# Designing a nanobody against an IS1 family transposase

The target is an IS1 family transposase from Mesorhizobium sp.: MTIPLDLSDADLTFACPYCAHPLVKRGSWFKVVSRYRCEKCQSEVRIGYPDKLKLFDHYKRQNGQRPR

The starting nanobody, numbered sequentially along its chain: QVQLVESGGGLVQAGGSLRLSCAVSGRIDDNHALGWFRQAPGKEREFVATINWLGIYTLYADSVKGRFTISRDTAKNMVFLQMNSLKIEDTALYYCAVLDARFYTFGDYLGAVDYWGQGTQVTVSS

Modelled complex:
């Protein structure tokens, strides 16, 4: 299954909603991690399953960003 | 369902000021930010300003820095745009928006918008 591994191996950016500090991780990391602590503001940031779907969908749209 | 209602637009002379208001109804959470966008005739809709859930972190387009101020009243669920030193180039339809704050640092602010208002017209005359 190569297409899901392409997203798994891509660097995805997620911003802290409180201070906007970027988190850059592989797609595979985002698939399994449900929360993290922002290294700048120390807030706990939740990444629920719907958030993961939105993140991957966002990068899918970005990769095909020319709408017909 | 989230609804956004803008007000405060109008006609103003260059160098003047206006304050836009946006009332937000419905549920938003701490992943959301509020913002303003604008669209001049014949141009693409462009980012103006955003403010985060807590009302602390703000971003502005370079073209409005130092002249416009975004602010928020979290108790009333409102967002404001104070526009000073207005220029003819600021003439546009101004939209309130709810953004996903986790994505707008990509530099694609339009792609982060979850909900739009209907817009309020600002016209700056000489």
């Amino acid at each position: 299954m190569t297409i899901p591994l392409d997203l798994s191996d891509a660097d995805l950016t997620f911003a802290c909603p409180y201070c906007a500090h970027p988190l850059v991780k592989r797609g595979s990391w985002f698939k399994v991690v449900s929360r993290y602590r922002c290294e700048k503001c120390q807030s706990e940031v939740r990444i629920g399953y719907p958030d993961k779907l939105k993140l991957f969908d966002h990068y899918k749209r970005q990769n095909g960003q020319r709408p017909r | 369902q989230v609804q956004l209602v803008e007000s405060g637009g109008g006609l103003v002379q260059a160098g003047g000021s206006l304050r836009l208001s946006c009332a937000v109804s419905g549920r938003i959470d701490d992943n959301h930010a509020l913002g303003w966008f604008r669209q001049a005739p014949g141009k693409e809709r462009e980012f103006v300003a955003t403010i985060n859930w807590l009302g602390i972190y703000t971003l502005y387009a370079d073209s409005v820095k130092g002249r416009f101020t975004i602010s928020r009243d979290t108790a009333k669920n409102m967002v404001f745009l104070q526009m000073n030193s207005l220029k003819i180039e600021d003439t546009a339809l101004y939209y309130c928006a709810v953004l996903d704050a986790r994505f707008y640092t990509f530099g694609d602010y339009l792609g982060a918008v979850d909900y739009w208002g209907q817009g309020t017209q600002v016209t700056v005359s000489s």

All structures and binding outcomes here are computational predictions, not measurements.

## Across the three CDR loops

What does D30E+I56T+F106G, one substitution in each CDR, do to the starting nanobody?

Result: Predicted binding is improved, and this mutant becomes the best design so far. The start has no reliable pose, but now the binder's Glu30 packs against target Tyr18, Thr56 grazes it, and Gly106 makes no lasting contact. Glutamate's extra reach may help, though no substitution is tested alone.

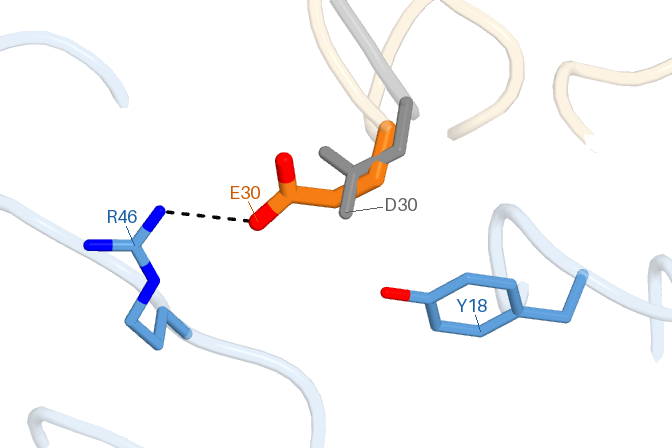
D30E near target Tyr18 and Arg46, with the old side chain gray, the new one orange and target residues blue. Each close-up shows one of several predicted models, with close polar atoms joined by dashes; the discussion ignores those that don't recur across predictions.

What follows from adding Y104I+T105S in CDR3?

Result: Predicted binding is improved again, so both are kept. Binder position 104 still has no stable contact, and Ser105 rests on target Thr13 as threonine did. The gains appear in CDR2, suggesting an indirect effect: Asn52 and Thr56 hydrogen-bond to the backbone of target Pro17 and Tyr18, respectively, and Tyr57 packs on Tyr18.

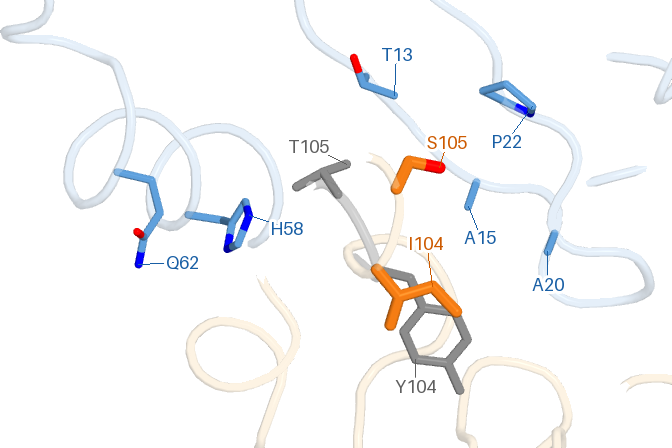
Y104I+T105S with target Thr13, Ala15, Ala20 and Pro22.

How does N31R+Y57H+R102D, spanning all three loops, fare?

Result: Predicted binding is greatly reduced, and no reliable pose remains. In the best design so far, Arg102 packs on target Phe14, Pro17 and Asp51, shares a backbone hydrogen bond with Ala15, and forms a salt bridge with Asp51. An aspartate would probably repel Asp51. The binder also gives up Tyr57, which covers target Tyr18, Cys19 and Ala20, and the lightly touching Asn31.

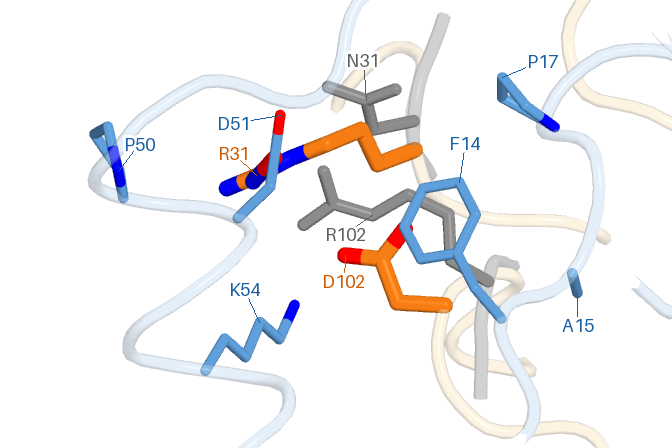
N31R and R102D with target Phe14, Ala15, Pro17 and Asp51.

What about T56I+R102K, in CDR2 and CDR3?

Result: The mutant has sharply reduced predicted binding and no dependable pose. Lysine keeps the charge but lacks arginine's flat, multi-donor tip, which may suit target Asp51. Isoleucine also removes the hydroxyl that binder Thr56 offers to the target's Tyr18 backbone, so either change could contribute.

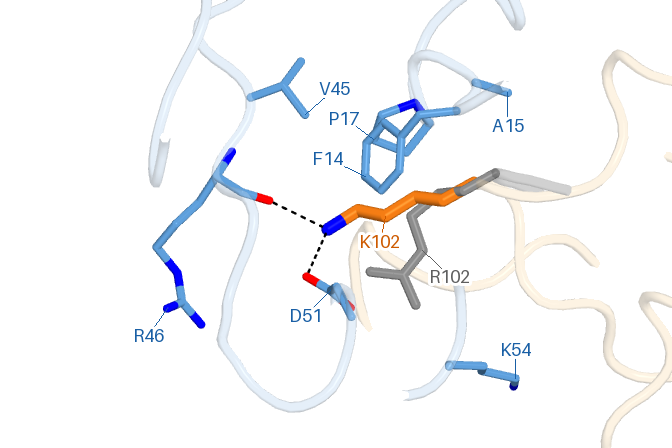
R102K with target Phe14, Ala15, Pro17 and Asp51.

## CDR2 position 57 and its partners

What happens with N52D+Y57F, both in CDR2?

Result: Predicted binding is much reduced, leaving the pose uncertain. Unlike the binder's Asn52, a charged aspartate cannot donate a hydrogen bond to the backbone carbonyl of target Pro17. Phe57 keeps the ring but drops the hydroxyl, and the two effects cannot be separated.

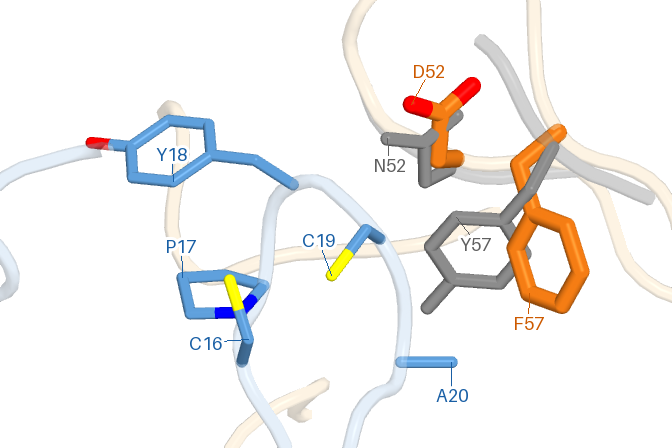
N52D+Y57F laid onto the earlier design's pose, beside target Pro17, Tyr18, Cys19 and Ala20.

How does Y57V+F103Y, in CDR2 and CDR3, compare?

Result: Here too predicted binding is greatly reduced, with no settled pose. Binder Phe103 lies against Lys54, Leu55 and His58 on a target helix, where an added hydroxyl might be crowded or poorly solvated. Valine also shrinks position 57, so the cause remains open.

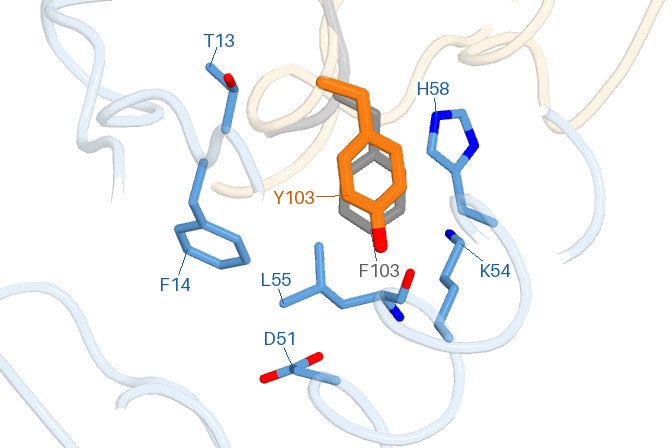
F103Y with target Lys54, Leu55 and His58.

What does E30Y+Y57A+S105T do across the three loops?

Result: Predicted binding is reduced, though a pose survives. Binder Tyr30 packs on target Pro17 and Tyr18 but loses glutamate's hydrogen bond to Tyr18, while Thr105 still meets Thr13. Ala57 makes no lasting contact, and the hydrogen bonds from Asn52 and Thr56 vanish, suggesting a looser CDR2.

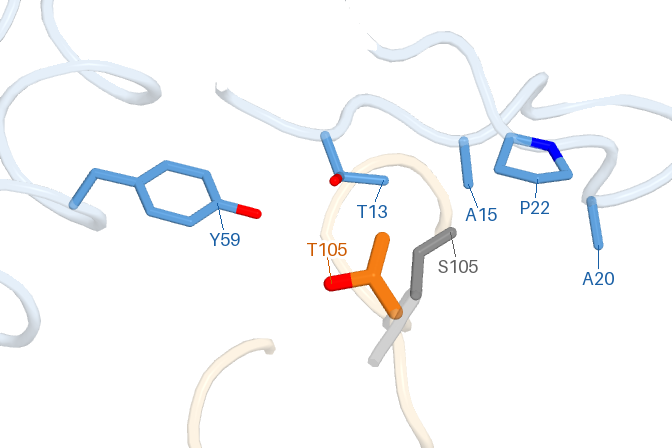
S105T with target Thr13, Ala15, Ala20 and Pro22.

And Y57F+A101T, in CDR2 and CDR3?

Result: A large reduction in predicted binding follows, and the pose is unresolved. Binder Ala101 sits against target Pro17, where a branched threonine may not fit. However, both mutants carrying Phe57 fare badly, so the lost tyrosine hydroxyl could also matter in this version of the loop.

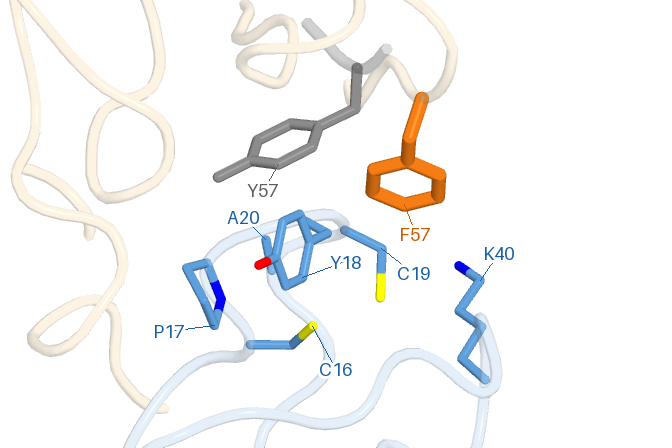
Y57F with target Pro17, Tyr18, Cys19 and Ala20.

## The CDR3 core and neighboring loops

What is the effect of D100S+R102S+F103K in CDR3?

Result: Predicted binding is heavily reduced, with no trustworthy pose. The serines remove the salt bridges from binder Asp100 to target Lys54 and from Arg102 to target Asp51. Lys103 also puts a positive charge where phenylalanine packed against Lys54, which is probably unfavorable.

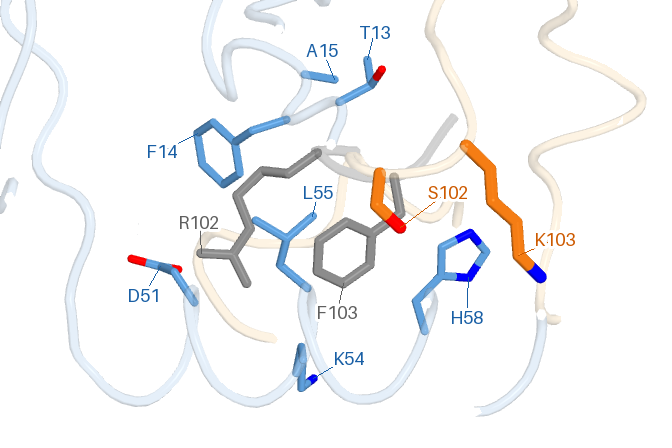
R102S and F103K with target Phe14, Asp51, Lys54, Leu55 and His58.

Where does N52L+Y57V take CDR2?

Result: Predicted binding is improved, making this the best design so far. Binder Leu52 trades the hydrogen bond to target Pro17 for packing on Cys19 and Ala20. Val57 only brushes target Tyr18 and Cys19, and Thr56 loses its hydrogen bond. Leucine plausibly takes over the nonpolar patch that Tyr57 covered, which may explain why Val57 is tolerated here.

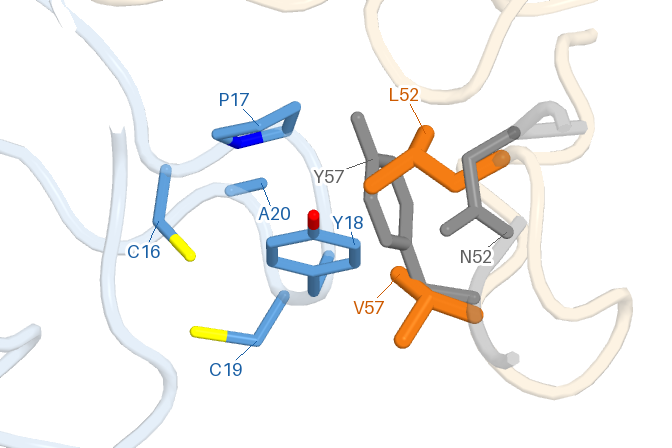
N52L+Y57V with target Pro17, Tyr18, Cys19 and Ala20.

What comes of placing two tyrosines in CDR3 with D100Y+R102Y?

Result: Predicted binding is greatly reduced, although a pose persists. Binder Tyr100 hydrogen-bonds to target Lys54, and Tyr102 to Asp51 and the Ala15 backbone. Yet both original salt bridges go, along with one from binder Asp114 to Lys54 and Glu30's packing on target Tyr18. Neutral hydrogen bonds seem a poor replacement for the charge pairs.

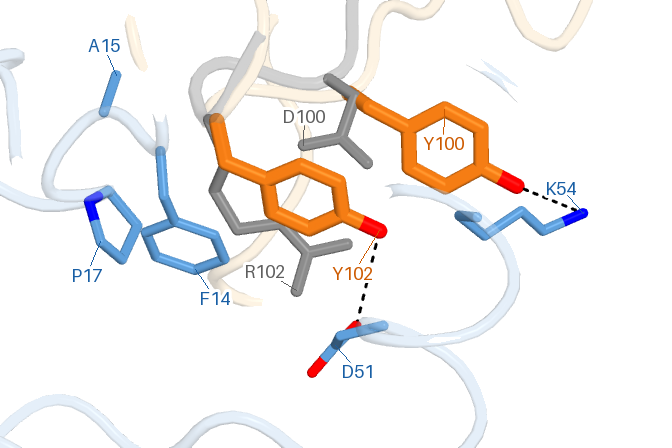
D100Y+R102Y with target Phe14, Ala15, Asp51 and Lys54.

How does E30K+D100Y+R102F, in CDR1 and CDR3, perform?

Result: It shows strongly reduced predicted binding. Binder Tyr100 packs on target Lys54, and Phe102 on Phe14, Asp51 and Leu55, but their salt bridges and the Ala15 backbone bond are gone. Lys30 leaves target Tyr18 and approaches Arg46, while binder Asp29 nears target Asp51. Both like-charge pairings probably add to the cost.

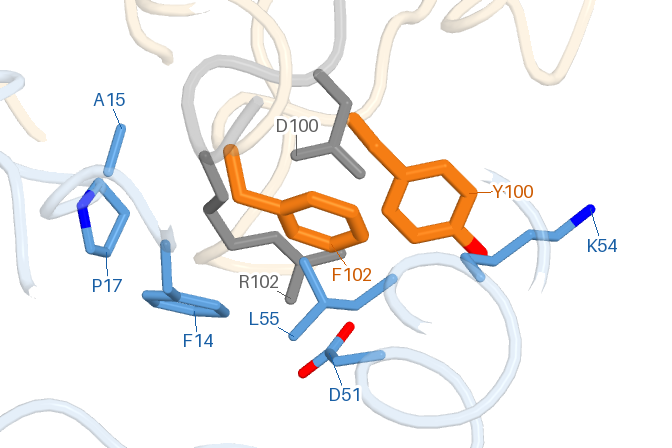
D100Y and R102F with target Phe14, Asp51, Lys54 and Leu55.

What if CDR3 carries R102F+D108A+D114Y?

Result: Predicted binding is again much reduced, and no clear pose emerges. Binder Asp108 only skims target His58 and Gln62, so the likelier causes are the lost salt bridges from Arg102 to target Asp51 and from Asp114 to target Lys54.

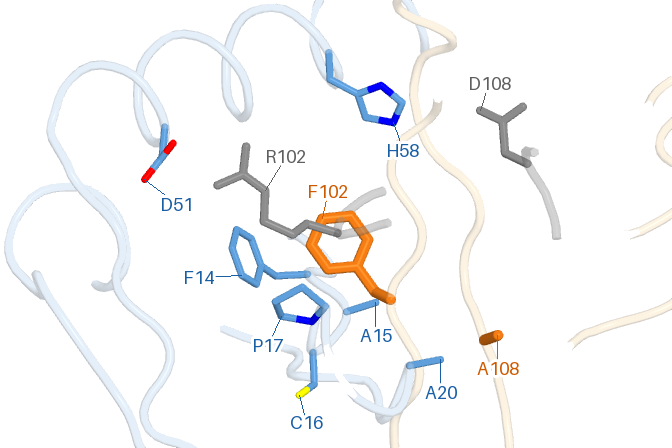
R102F and D108A laid onto the earlier design's pose, near target Phe14, Asp51 and His58.

## The edges of the interface

What does N31G+L59M do in CDR1 and CDR2?

Result: Predicted binding is severely reduced, without a reliable pose. The contacts do not explain this, since binder Asn31 hardly reaches target Pro17 and Leu59 has no stable contact. Glycine might make CDR1 too flexible.

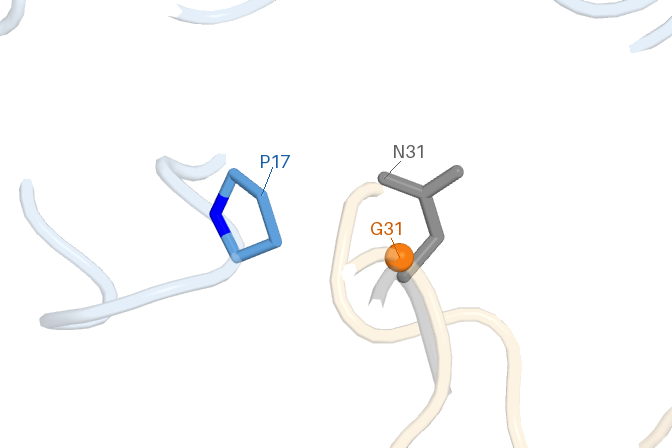
N31G beside target Pro17.

How about L59I+G111D, in CDR2 and CDR3?

Result: Predicted binding is essentially unchanged, and neither substitution is kept. Binder Ile59, like leucine, makes no lasting contact. Where Gly111 grazed target His58, Asp111 hydrogen-bonds to Gln62, perhaps too exposed to water to add much.

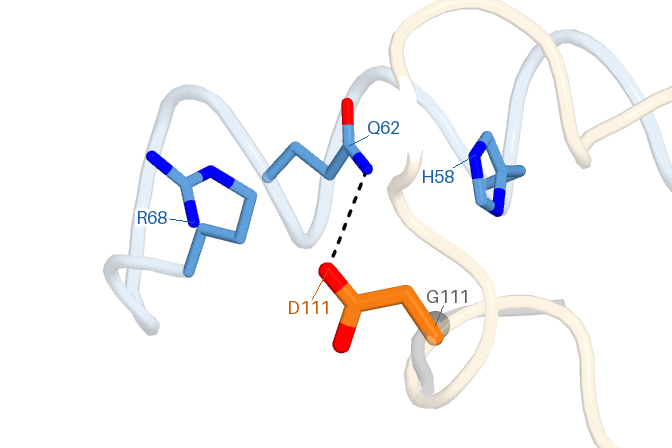
G111D with target His58, Gln62 and Arg68.

What happens with L52R+L54R+S105T, in CDR2 and CDR3?

Result: Predicted binding is reduced. Binder Arg52 hydrogen-bonds to the backbone of target Cys16 and Pro17 and packs on Pro17 and Ala20, but loses leucine's contact with Cys19. Arg54 and Thr105 keep their predecessors' contacts with target Tyr18 and Thr13. The new bonds may not repay the cost of bringing charge onto a largely nonpolar loop.

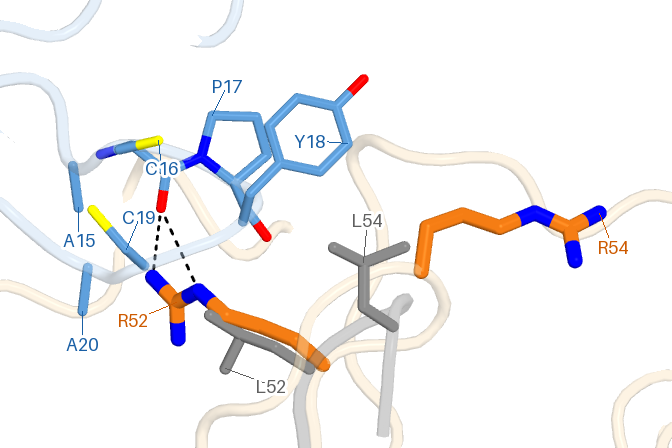
L52R and L54R with target Cys16, Pro17, Tyr18, Cys19 and Ala20.

## What this target wants from a binder

The best design overall carries D30E+N52L+I56T+Y57V+Y104I+T105S+F106G: QVQLVESGGGLVQAGGSLRLSCAVSGRIDENHALGWFRQAPGKEREFVATILWLGTVTLYADSVKGRFTISRDTAKNMVFLQMNSLKIEDTALYYCAVLDARFISGGDYLGAVDYWGQGTQVTVSS

Its predicted binding is greatly improved over the start, with moderate confidence in the modelled interface.

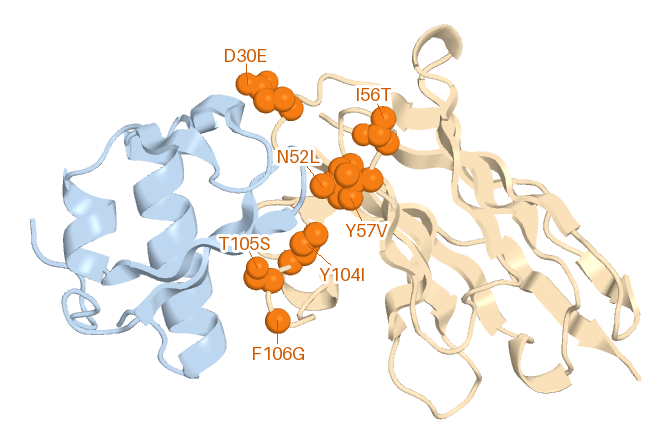
The final complex, with the target pale blue, the binder pale orange and side chains that differ from the start as orange spheres.

The predictions favor a CDR3 that matches the charges on the target's helix: Arg102 for target Asp51, and Asp100 and Asp114 for target Lys54. Binder Phe103 supplies aromatic packing against Lys54, Leu55 and His58. Every mutant replacing Arg102 has greatly reduced predicted binding, although each also carries other substitutions.

Around the target's Pro17–Ala20 stretch, the predictions favor mostly nonpolar packing: binder Leu52, paired with Val57, on Cys19 and Ala20, Leu54 and Glu30 on Tyr18, and a small Ala101 on Pro17. The binder's small Ser105 meets target Thr13.

They argue against trading the salt bridges for aromatic contacts, charging position 52, placing a positive residue near target Arg46, or assuming that lightly contacting positions are free to change. Extra hydrogen bonds alone are no guarantee of better predicted binding.